# Shaping a nanobody against dihydrolipoyl dehydrogenase

Our starting design was a nanobody of 123 residues that had no settled way of sitting on its target. That target was dihydrolipoyl dehydrogenase from Bacillales, possibly just one domain of it. Nothing here was measured in a laboratory: the structures and the effects on binding were all computed.

The target sequence: MGGENMANDTKDIIVAILKYLEDSLDEERIDFNKVNPEALGISAPKHSRILSMMIEEGYIDGLRKIPTLGTTYSGYKALEPRITLKGIDYLEANKPTAKVYTILKEIKEWIPGY

The starting nanobody: EVQLVESGGGLVQPGGSLRLSCAASGFTVFFAFMGWFRQAPGQEREFVALIDPLFGITDYSDSARGRFTISRDNAKNTVYLQMNSLKPEDTGVYFCAAIRINPILLRILELYWGQGTQVTVSS

Predicted starting complex, target first:
Amino acid sequence: MGGENMANDTKDIIVAILKYLEDSLDEERIDFNKVNPEALGISAPKHSRILSMMIEEGYIDGLRKIPTLGTTYSGYKALEPRITLKGIDYLEANKPTAKVYTILKEIKEWIPGY
Amino acid sequence: EVQLVESGGGLVQPGGSLRLSCAASGFTVFFAFMGWFRQAPGQEREFVALIDPLFGITDYSDSARGRFTISRDNAKNTVYLQMNSLKPEDTGVYFCAAIRINPILLRILELYWGQGTQVTVSS
């Protein structure tokens, strides 16, 4: 649970949101609650700030910023949440590898019959 | 509360096909390792198929490779096992498994099993 984990955690969250939206391109209606703070295992402030970073970089679109009183972060309402071409480029360049392989090795050792 | 509900098992002749379903609730299958395991009478539970979170990379046992296909439907929060070219040695109880991972600790948070669905391939 060091600084490496925290840095990877943020990029992993960005990739998770992007991948979800890319996989949802065929869906008539995208349920953005599938990538809410609880689903991703992060706090509401972190989620909001990650969304803000993604929007500023042009990775995602279709969200409306909602000011919130008493906080230093924004709320967002998902109108037509979508991945952009820039988001797809980021996803291609940042596919997770080492962290997944570490977890997969632990799964093989821990689960009976695997 | 996490629940896994399998369905689609039954009796089938050798060479036949079945599609197993695993409807999940209490978590999102997209963010979990999802898998199928099976257990024949008097045998230990054995791995059949696994699908990774996010990118959906699949892994299969040697006996399943080429005949079985694991897939998921994120909108229905359901995982499937398409079983083709079934053989009597495929007979057993098939269990859906969900493996949730703590990304901070890089270790398994919880392993969940369904109740199982019986698959019988009679010669």
């Amino acid at each position: 649970m060091g600084g490496e984990n925290m840095a990877n955690d943020t990029k992993d969250i960005i990739v998770a949101i992007l991948k979800y939206l890319e996989d949802s391109l065929d869906e008539e209606r995208i349920d953005f609650n599938k990538v809410n703070p609880e689903a991703l295992g992060i706090s509401a402030p972190k989620h909001s700030r990650i969304l803000s970073m993604m929007i500023e970089e042009g990775y995602i679109d279709g969200l409306r910023k909602i000011p919130t009183l008493g906080t230093t972060y924004s709320g967002y309402k998902a109108l037509e949440p979508r991945i952009t071409l820039k988001g797809i480029d980021y996803l291609e360049a940042n596919k997770p590898t080492a962290k997944v392989y570490t977890i997969l090795k632990e799964i093989k050792e821990w689960i009976p019959g695997y | 509360e996490v629940q896994l509900v399998e369905s689609g098992g039954g009796l089938v002749q050798p060479g036949g096909s079945l599609r197993l379903s695993c409807a999940a609730s209490g978590f999102t299958v997209f963010f979990a390792f999802m898998g199928w395991f099976r257990q024949a009478p008097g045998q230990e539970r054995e791995f059949v198929a696994l699908i990774d979170p996010l990118f959906g990379i699949t892994d299969y046992s040697d006996s399943a490779r080429g005949r079985f296909t694991i897939s998921r439907d994120n909108a229905k929060n359901t995982v499937y096992l398409q079983m083709n070219s079934l053989k009597p040695e495929d007979t057993g109880v098939y269990f859906c498994a969900a493996i949730r991972i703590n990304p901070i600790l890089l270790r398994i948070l919880e392993l969940y099993w369904g109740q199982g669905t019986q698959v019988t391939v009679s010669s």

Residues are numbered sequentially along each chain, without an antibody numbering scheme. A script made each change on the best design so far, which I'll call the template.

## The CDR3 loop

Trial 1 made the change I108V in CDR3, the third binding loop, and the predicted effect was neutral. Valine kept the branched, hydrophobic character of isoleucine with one carbon fewer. Neither version could be placed reliably on the target, so there were no contacts to compare.

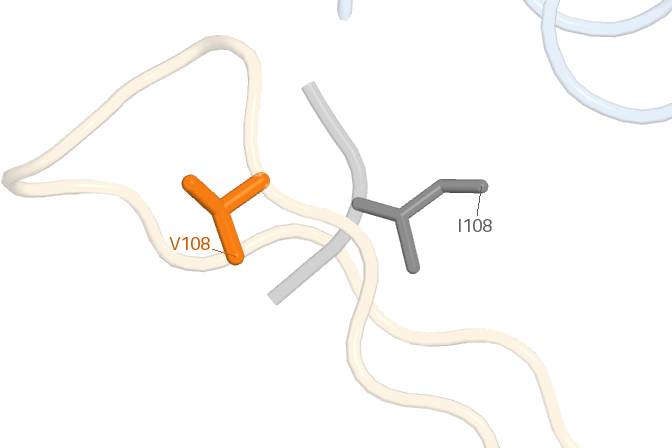
I108V, with the old binder laid onto the new pose, the old side chain gray and the new one orange; target residues are blue in these close-ups, though none is near enough to draw here. In every panel, a dashed line is a polar contact in that particular model; the text follows the consensus of the predictions, so the two can differ.

In trial 2, L106I was predicted to be tolerated, with no gain. Moving the side chain's branch point gave an isoleucine that found no consistent partner on the target, and the starting design remained the template.

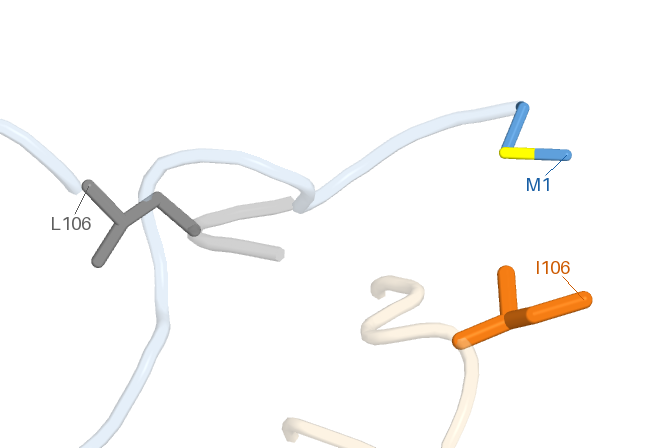
L106I near target Met1, with the old binder laid onto the new pose.

Trial 3 paired I104K with L111M, and the result was about as likely to bind, by the model. The new lysine only grazed target Asp9, while the methionine rested against target Ile111. Both pairings made chemical sense, but together they brought no advantage, and neither change was kept.

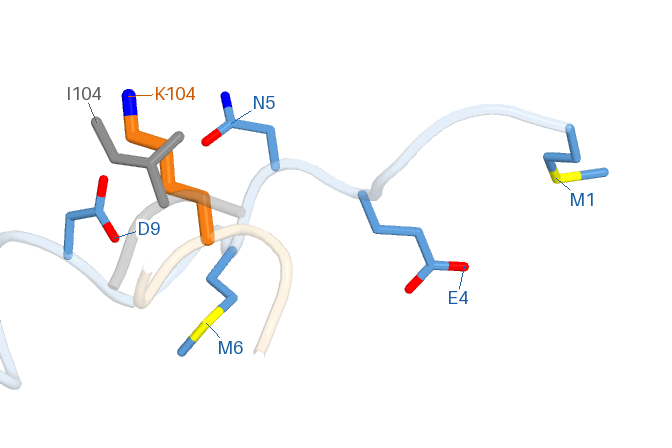
I104K with target Met1, Glu4, Asn5, Met6 and Asp9.

P103L, in trial 4, left predicted binding about where it was. Replacing proline can loosen a loop and offer a larger hydrophobic side chain, but this nanobody still lacked a dependable pose, and the template stayed the same.

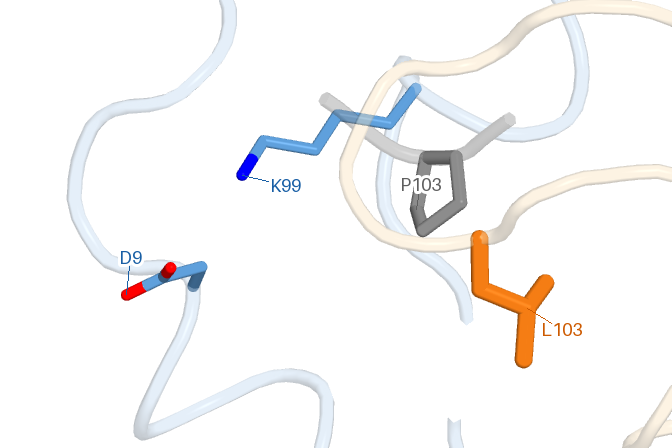
P103L with target Asp9 and Lys99.

## CDR1, CDR2 and the flank of CDR3

Trial 5 combined F31I in CDR1 with L109F in CDR3, and this design was predicted to bind better. The nanobody now had a pose we could read, with its Ile31 against target Ala39 and its Phe109 making no lasting contact. It is tempting to credit the isoleucine, but neither change was tried alone. Both went into the new template.

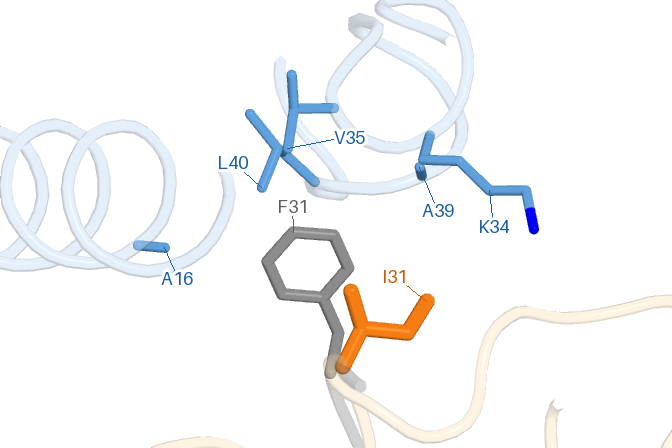
F31I with target Ala16, Lys34, Val35, Ala39 and Leu40.

Trial 6 brought F55L in CDR2 and gave a poorer predicted binder. The binder's Phe55 had lain against target Val15, Lys19, Lys95 and Pro96, and with leucine the pose became uncertain. Remember that lysine has a long hydrocarbon stem, so this patch was greasier than it sounds. A broad ring probably covered it better than leucine could.

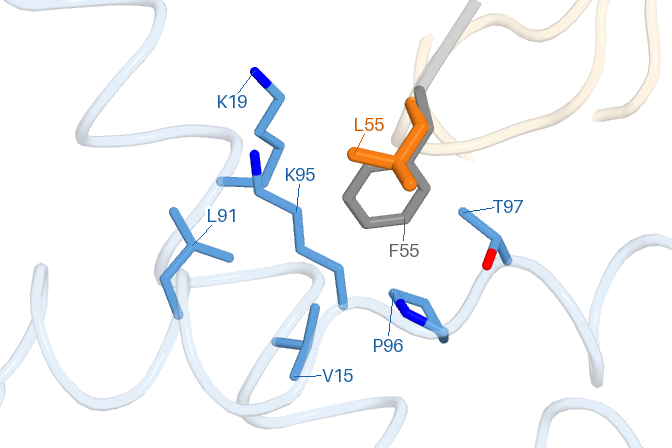
F55L among target Val15, Lys19, Leu91, Lys95, Pro96 and Thr97.

The predicted effect of D59W, in trial 7, was negative. Asp59 in CDR2 had formed a salt bridge with target Lys108 and a hydrogen bond to target Tyr114. Tryptophan removed the charge and added a great deal of bulk, and the model no longer settled on a pose. This trial could not separate the lost polar contacts from possible crowding.

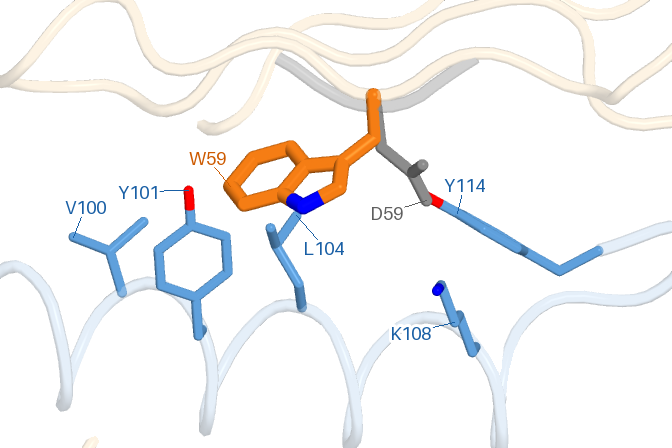
D59W, with the variant laid onto the earlier design's pose, near target Val100, Tyr101, Leu104, Lys108 and Tyr114.

With F33V in trial 8, the nanobody was less likely to bind, by the model. Phe33 in CDR1 had covered target Val100, Ile103, Leu104 and Ile107, the hydrophobic face of a helix. The valine variant had no reliable placement, which suggests that a short side chain could not span that face, even a hydrophobic one.

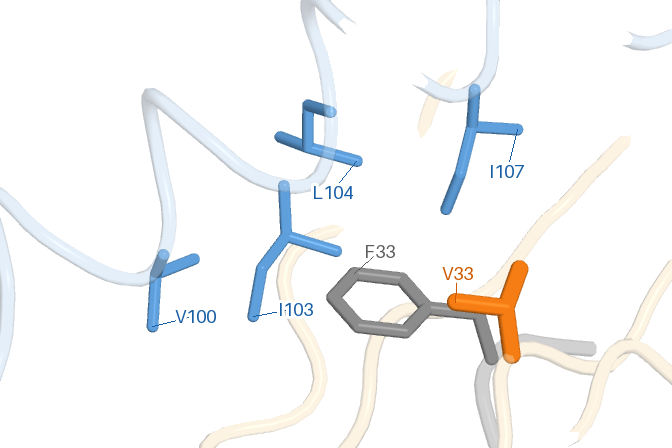
F33V facing target Val100, Ile103, Leu104 and Ile107.

Trial 9, L54D, was predicted to be damaging. Leu54 in CDR2 had leaned on target Ala16 and Lys19. You might imagine aspartate pairing with that lysine, but no clear pose emerged. The site probably needed nonpolar packing, and partly burying a charge is costly. The template was still the design from trial 5.

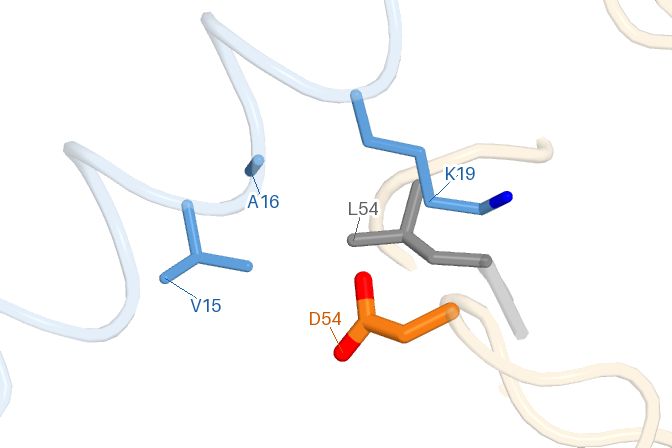
L54D beside target Val15, Ala16 and Lys19.

## The target's N-terminal helices

In trial 10, I104S produced a better predicted binder, which became the template. Ile104 in CDR3 had pressed against target Asp9 and made a backbone hydrogen bond to target Asn5, whereas serine only brushed Asp9. A small polar group may have suited that charged neighborhood.

The pose also shifted, so the benefit may have arisen elsewhere. Binder Thr28 gained a hydrogen bond to the backbone of target Lys34, binder Ile31 reached target Leu40, and binder Phe30 traded target Lys34 for Lys19. Meanwhile the binder's Leu50 and Leu54 lost some packing.

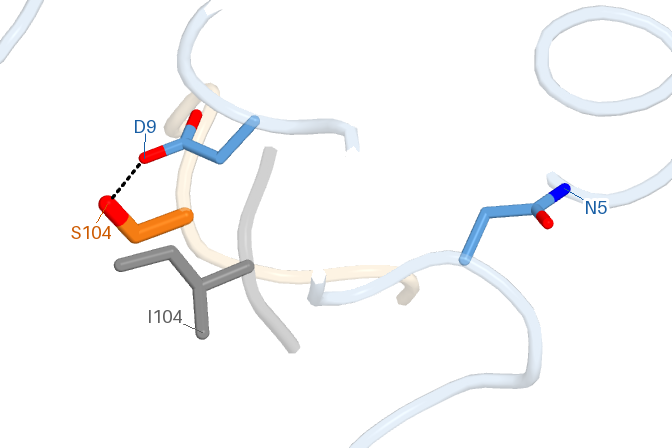
I104S with target Asn5 and Asp9.

Trial 11 returned to P103L, and this time the change was predicted to be advantageous and was kept. Proline had touched target Ile13 and Leu40, while the leucine side chain lay against Ile13. Elsewhere, binder Phe30 gained target Val35, binder Phe33 and Asp52 left target Val100, and binder Asp73 approached the like charge of target Glu27.

Those mixed contacts don't clearly explain the gain. Notice, though, that the same change had done nothing on the starting design, so its value depended on the template.

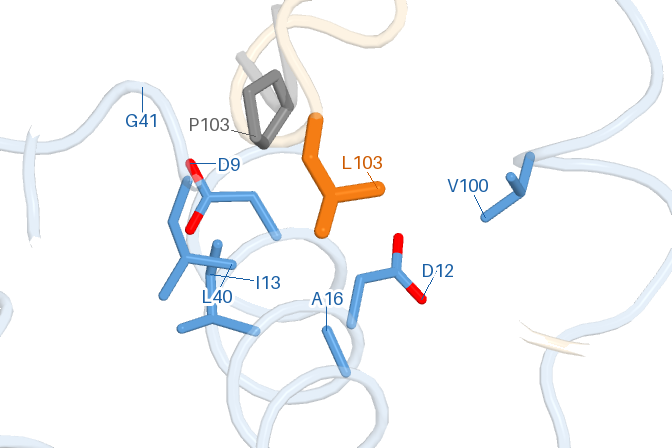
P103L with target Asp9, Asp12, Ile13, Leu40 and Gly41.

F30Y, in trial 12, was predicted to bind far worse. Phe30 in CDR1 had nestled among target Ala16, Lys19, Tyr20 and Val35. Tyrosine made hydrogen bonds to target Asp23 and to the backbone of Lys19 and Tyr20, but it no longer touched Ala16 or Val35. My reading is that the hydroxyl drew the ring out of its hydrophobic seat, and the new bonds did not repay that loss.

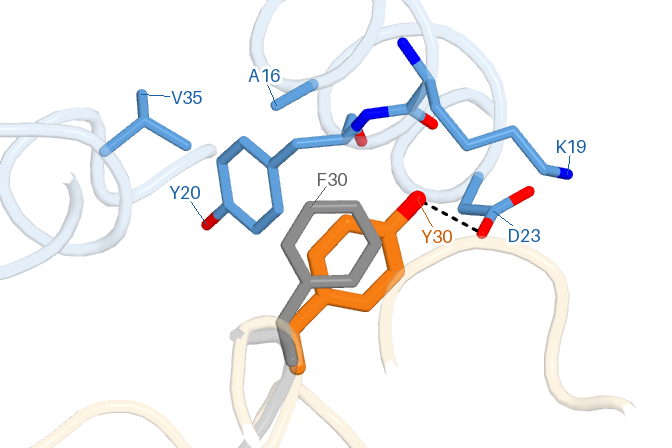
F30Y among target Ala16, Lys19, Tyr20, Asp23 and Val35.

## The target's C-terminal helix and tail

Trial 13 made the change D59T, with an essentially neutral predicted effect, and the template kept its aspartate. By now binder Asp59 had a hydrogen bond to target Tyr114 but no salt bridge. Threonine scarcely reached Tyr114, and the binder's framework residues Phe37, Phe47 and Trp113 lost contacts with the target's C-terminal end. Apparently those contacts were dispensable. Tryptophan's earlier trouble may therefore have been bulk, although the template had changed in between.

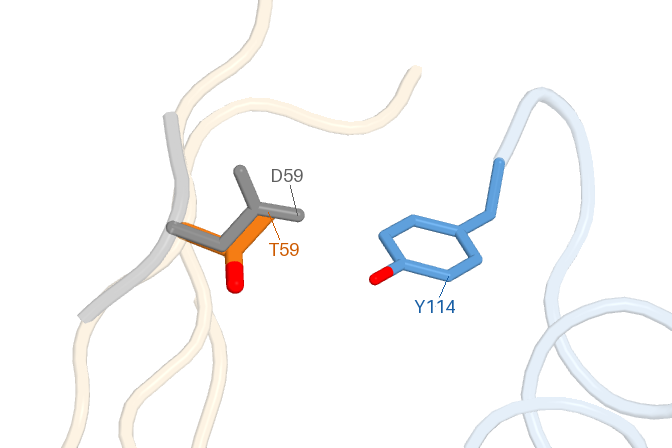
D59T beside target Tyr114.

Trial 14, I99V in CDR3, made the nanobody more likely to bind, by the model, and it was carried forward. Isoleucine had touched target Ile107 and Ile111, and valine kept only Ile111. However, binder Phe33 left target Ile103 and gained Lys108 and Ile111, while binder Leu50 also reached target Lys108. Some framework contacts with the target's tail were lost. Trimming one carbon may have let the neighboring side chains settle more closely on the helix.

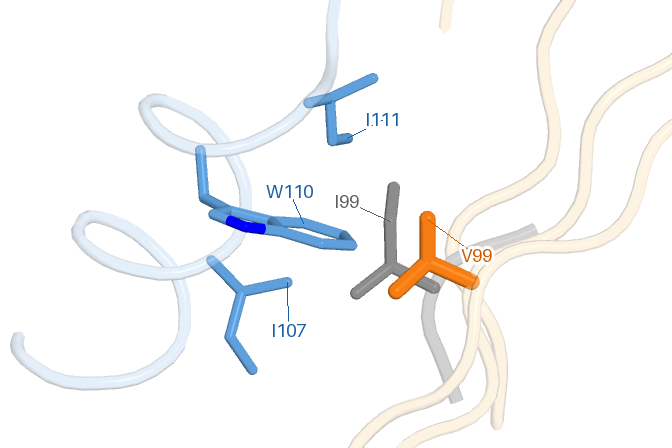
I99V with target Ile107, Trp110 and Ile111.

For I57L in trial 15, the predicted effect was negative. Ile57 in CDR2 had no regular partner, whereas leucine reached target Tyr101, and binder Leu106 picked up target Lys99. In exchange, binder Thr28 lost target Ala39, binder Phe33 lost target Ile111, and binder Leu103 lost a backbone hydrogen bond with target Leu40. The new contacts seem to have come at the expense of more useful ones, and the change was dropped.

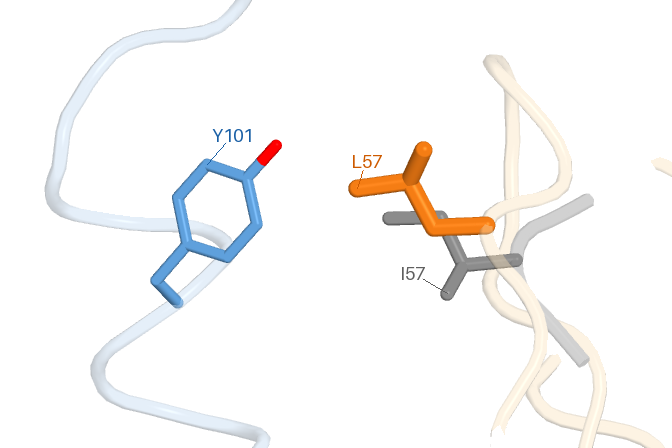
I57L beside target Tyr101.

## Loop contacts around the target's Ala16

Trial 16 joined F30L to I57L and yielded a far poorer predicted binder. Binder Leu30 held on to target Lys19 and Tyr20 but lost Ala16 and Val35, and binder Leu57 found no steady partner. The pose moved, with binder Phe33 sliding from target Lys108 and Ile111 toward Val100 and Ile103. Since I57L had already been unfavorable alone, this pair could not tell us how much was due to F30L.

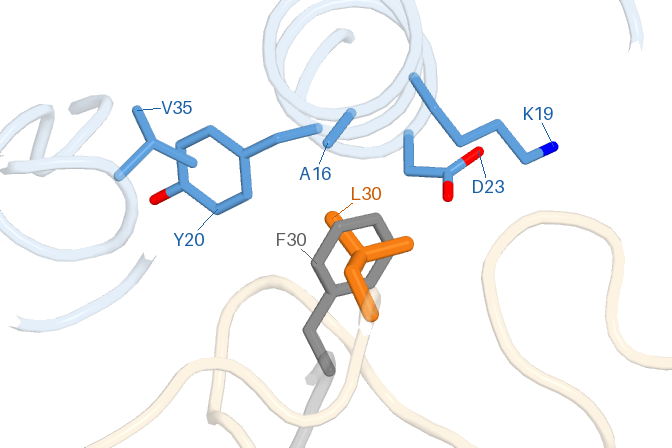
F30L among target Ala16, Lys19, Tyr20, Asp23 and Val35.

In trial 17, F55Y and L103R together were predicted to be severely damaging. Binder Tyr55 kept target Val15 and Pro96, exchanged Lys19 for Lys95 and Val100, and hydrogen-bonded to the backbone of target Asn94. Binder Arg103 formed salt bridges with target Asp9 and Asp12, but gave up leucine's contact with target Ile13 and its backbone bond with target Leu40. The pose shifted as well. The attractive polar contacts evidently did not compensate, though this trial alone could not divide the blame.

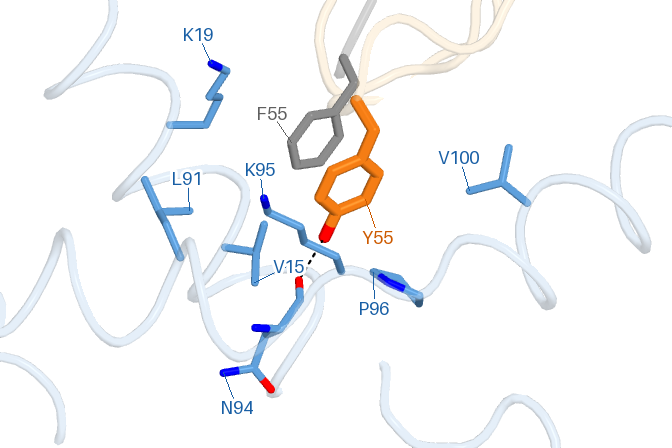
F55Y with target Val15, Lys19, Asn94, Lys95, Pro96 and Val100.

Trial 18 took F30L by itself, and the nanobody was far less likely to bind, by the model. Again leucine touched target Lys19 and Tyr20 while missing Ala16 and Val35, and again the pose shifted, pulling binder Phe33 off target Lys108 and Ile111. So this change was enough for a large loss. Tyrosine had given up the same Ala16 and Val35 contacts, which suggests that this pocket suited a plain aromatic ring.

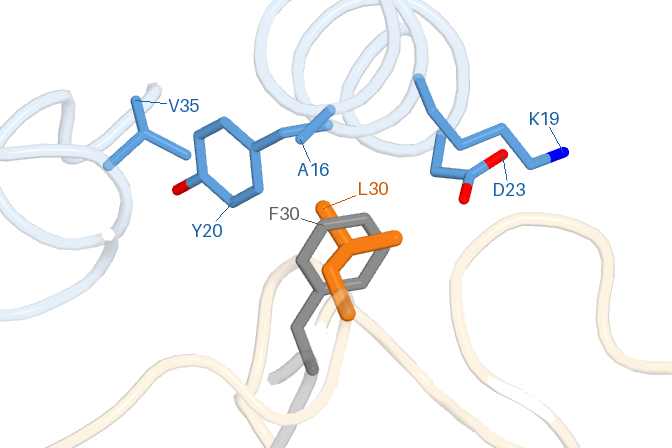
F30L with target Ala16, Lys19, Tyr20, Asp23 and Val35 around it.

L103R alone, in trial 19, was predicted to bind much worse. Arginine only skimmed target Asp9, Asp12, Ile13, Leu40 and Gly41, and the backbone bond with Leu40 was gone. As the pose moved, binder Phe30 lost target Lys19, and binder Phe33 lost target Lys108 and Ile111. With or without salt bridges, a long charged side chain seemed unable to anchor the loop as leucine had.

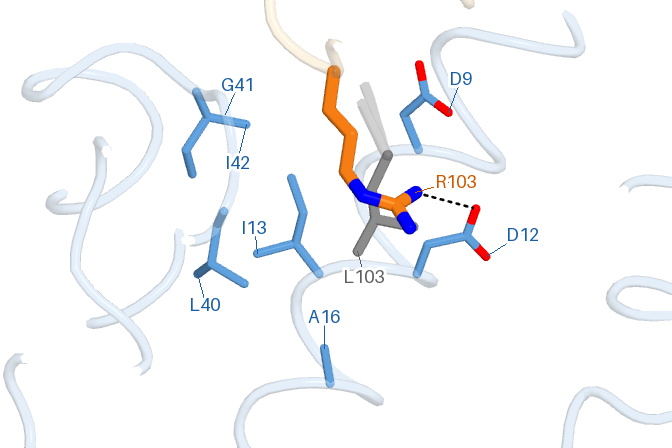
L103R with target Asp9, Asp12, Ile13, Leu40 and Gly41.

## The interface as a whole

The best design was the template from trial 14, carrying F31I, I99V, P103L, I104S and L109F. It was predicted to bind far better than the starting design, although confidence in its modelled interface was only moderate.

The final sequence: EVQLVESGGGLVQPGGSLRLSCAASGFTVFIAFMGWFRQAPGQEREFVALIDPLFGITDYSDSARGRFTISRDNAKNTVYLQMNSLKPEDTGVYFCAAVRINLSLLRIFELYWGQGTQVTVSS

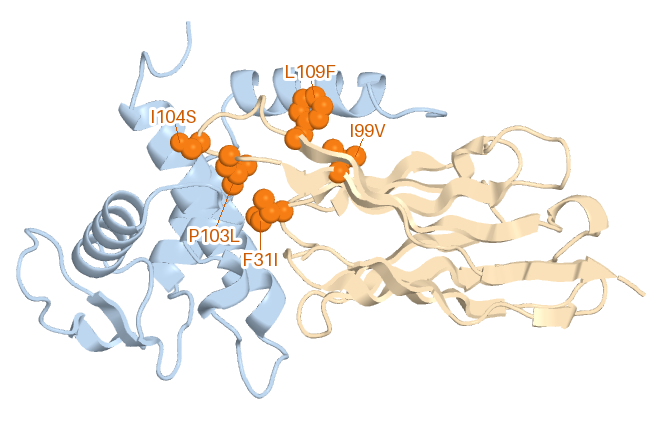
The whole final complex, with the target pale blue, the binder pale orange and the side chains that differ from the start as orange spheres.

So what did this target want? Around its N-terminal helices, the predictions favored hydrophobic side chains of particular shapes. Binder Phe30 sat among target Ala16, Lys19, Tyr20 and Val35, and binder Phe55 covered target Val15, Lys19 and Pro96. Leucine suited binder position 54, against target Ala16, and position 103, against target Ile13. Target Leu40 met both the backbone of binder Leu103 and the side chain of binder Ile31.

On the C-terminal helix, they favored binder Phe33 across target Leu104, Ile107, Lys108 and Ile111, with a compact valine at binder position 99. The binder's Leu106, Phe109 and Leu111 extended that hydrophobic surface, and its Asp52 and Arg107 formed salt bridges with target Lys108 and Glu106, respectively, though neither was varied. At the edges, serine was favored at binder position 104, and either aspartate or threonine served at 59.

The predictions argued against shrinking the binder's rings at 30, 33 or 55, adding a hydroxyl at 30, or placing aspartate at 54, leucine at 57, tryptophan at 59 or arginine at 103. Above all, they favored keeping well-fitted hydrophobic contacts over trading them for new hydrogen bonds or salt bridges.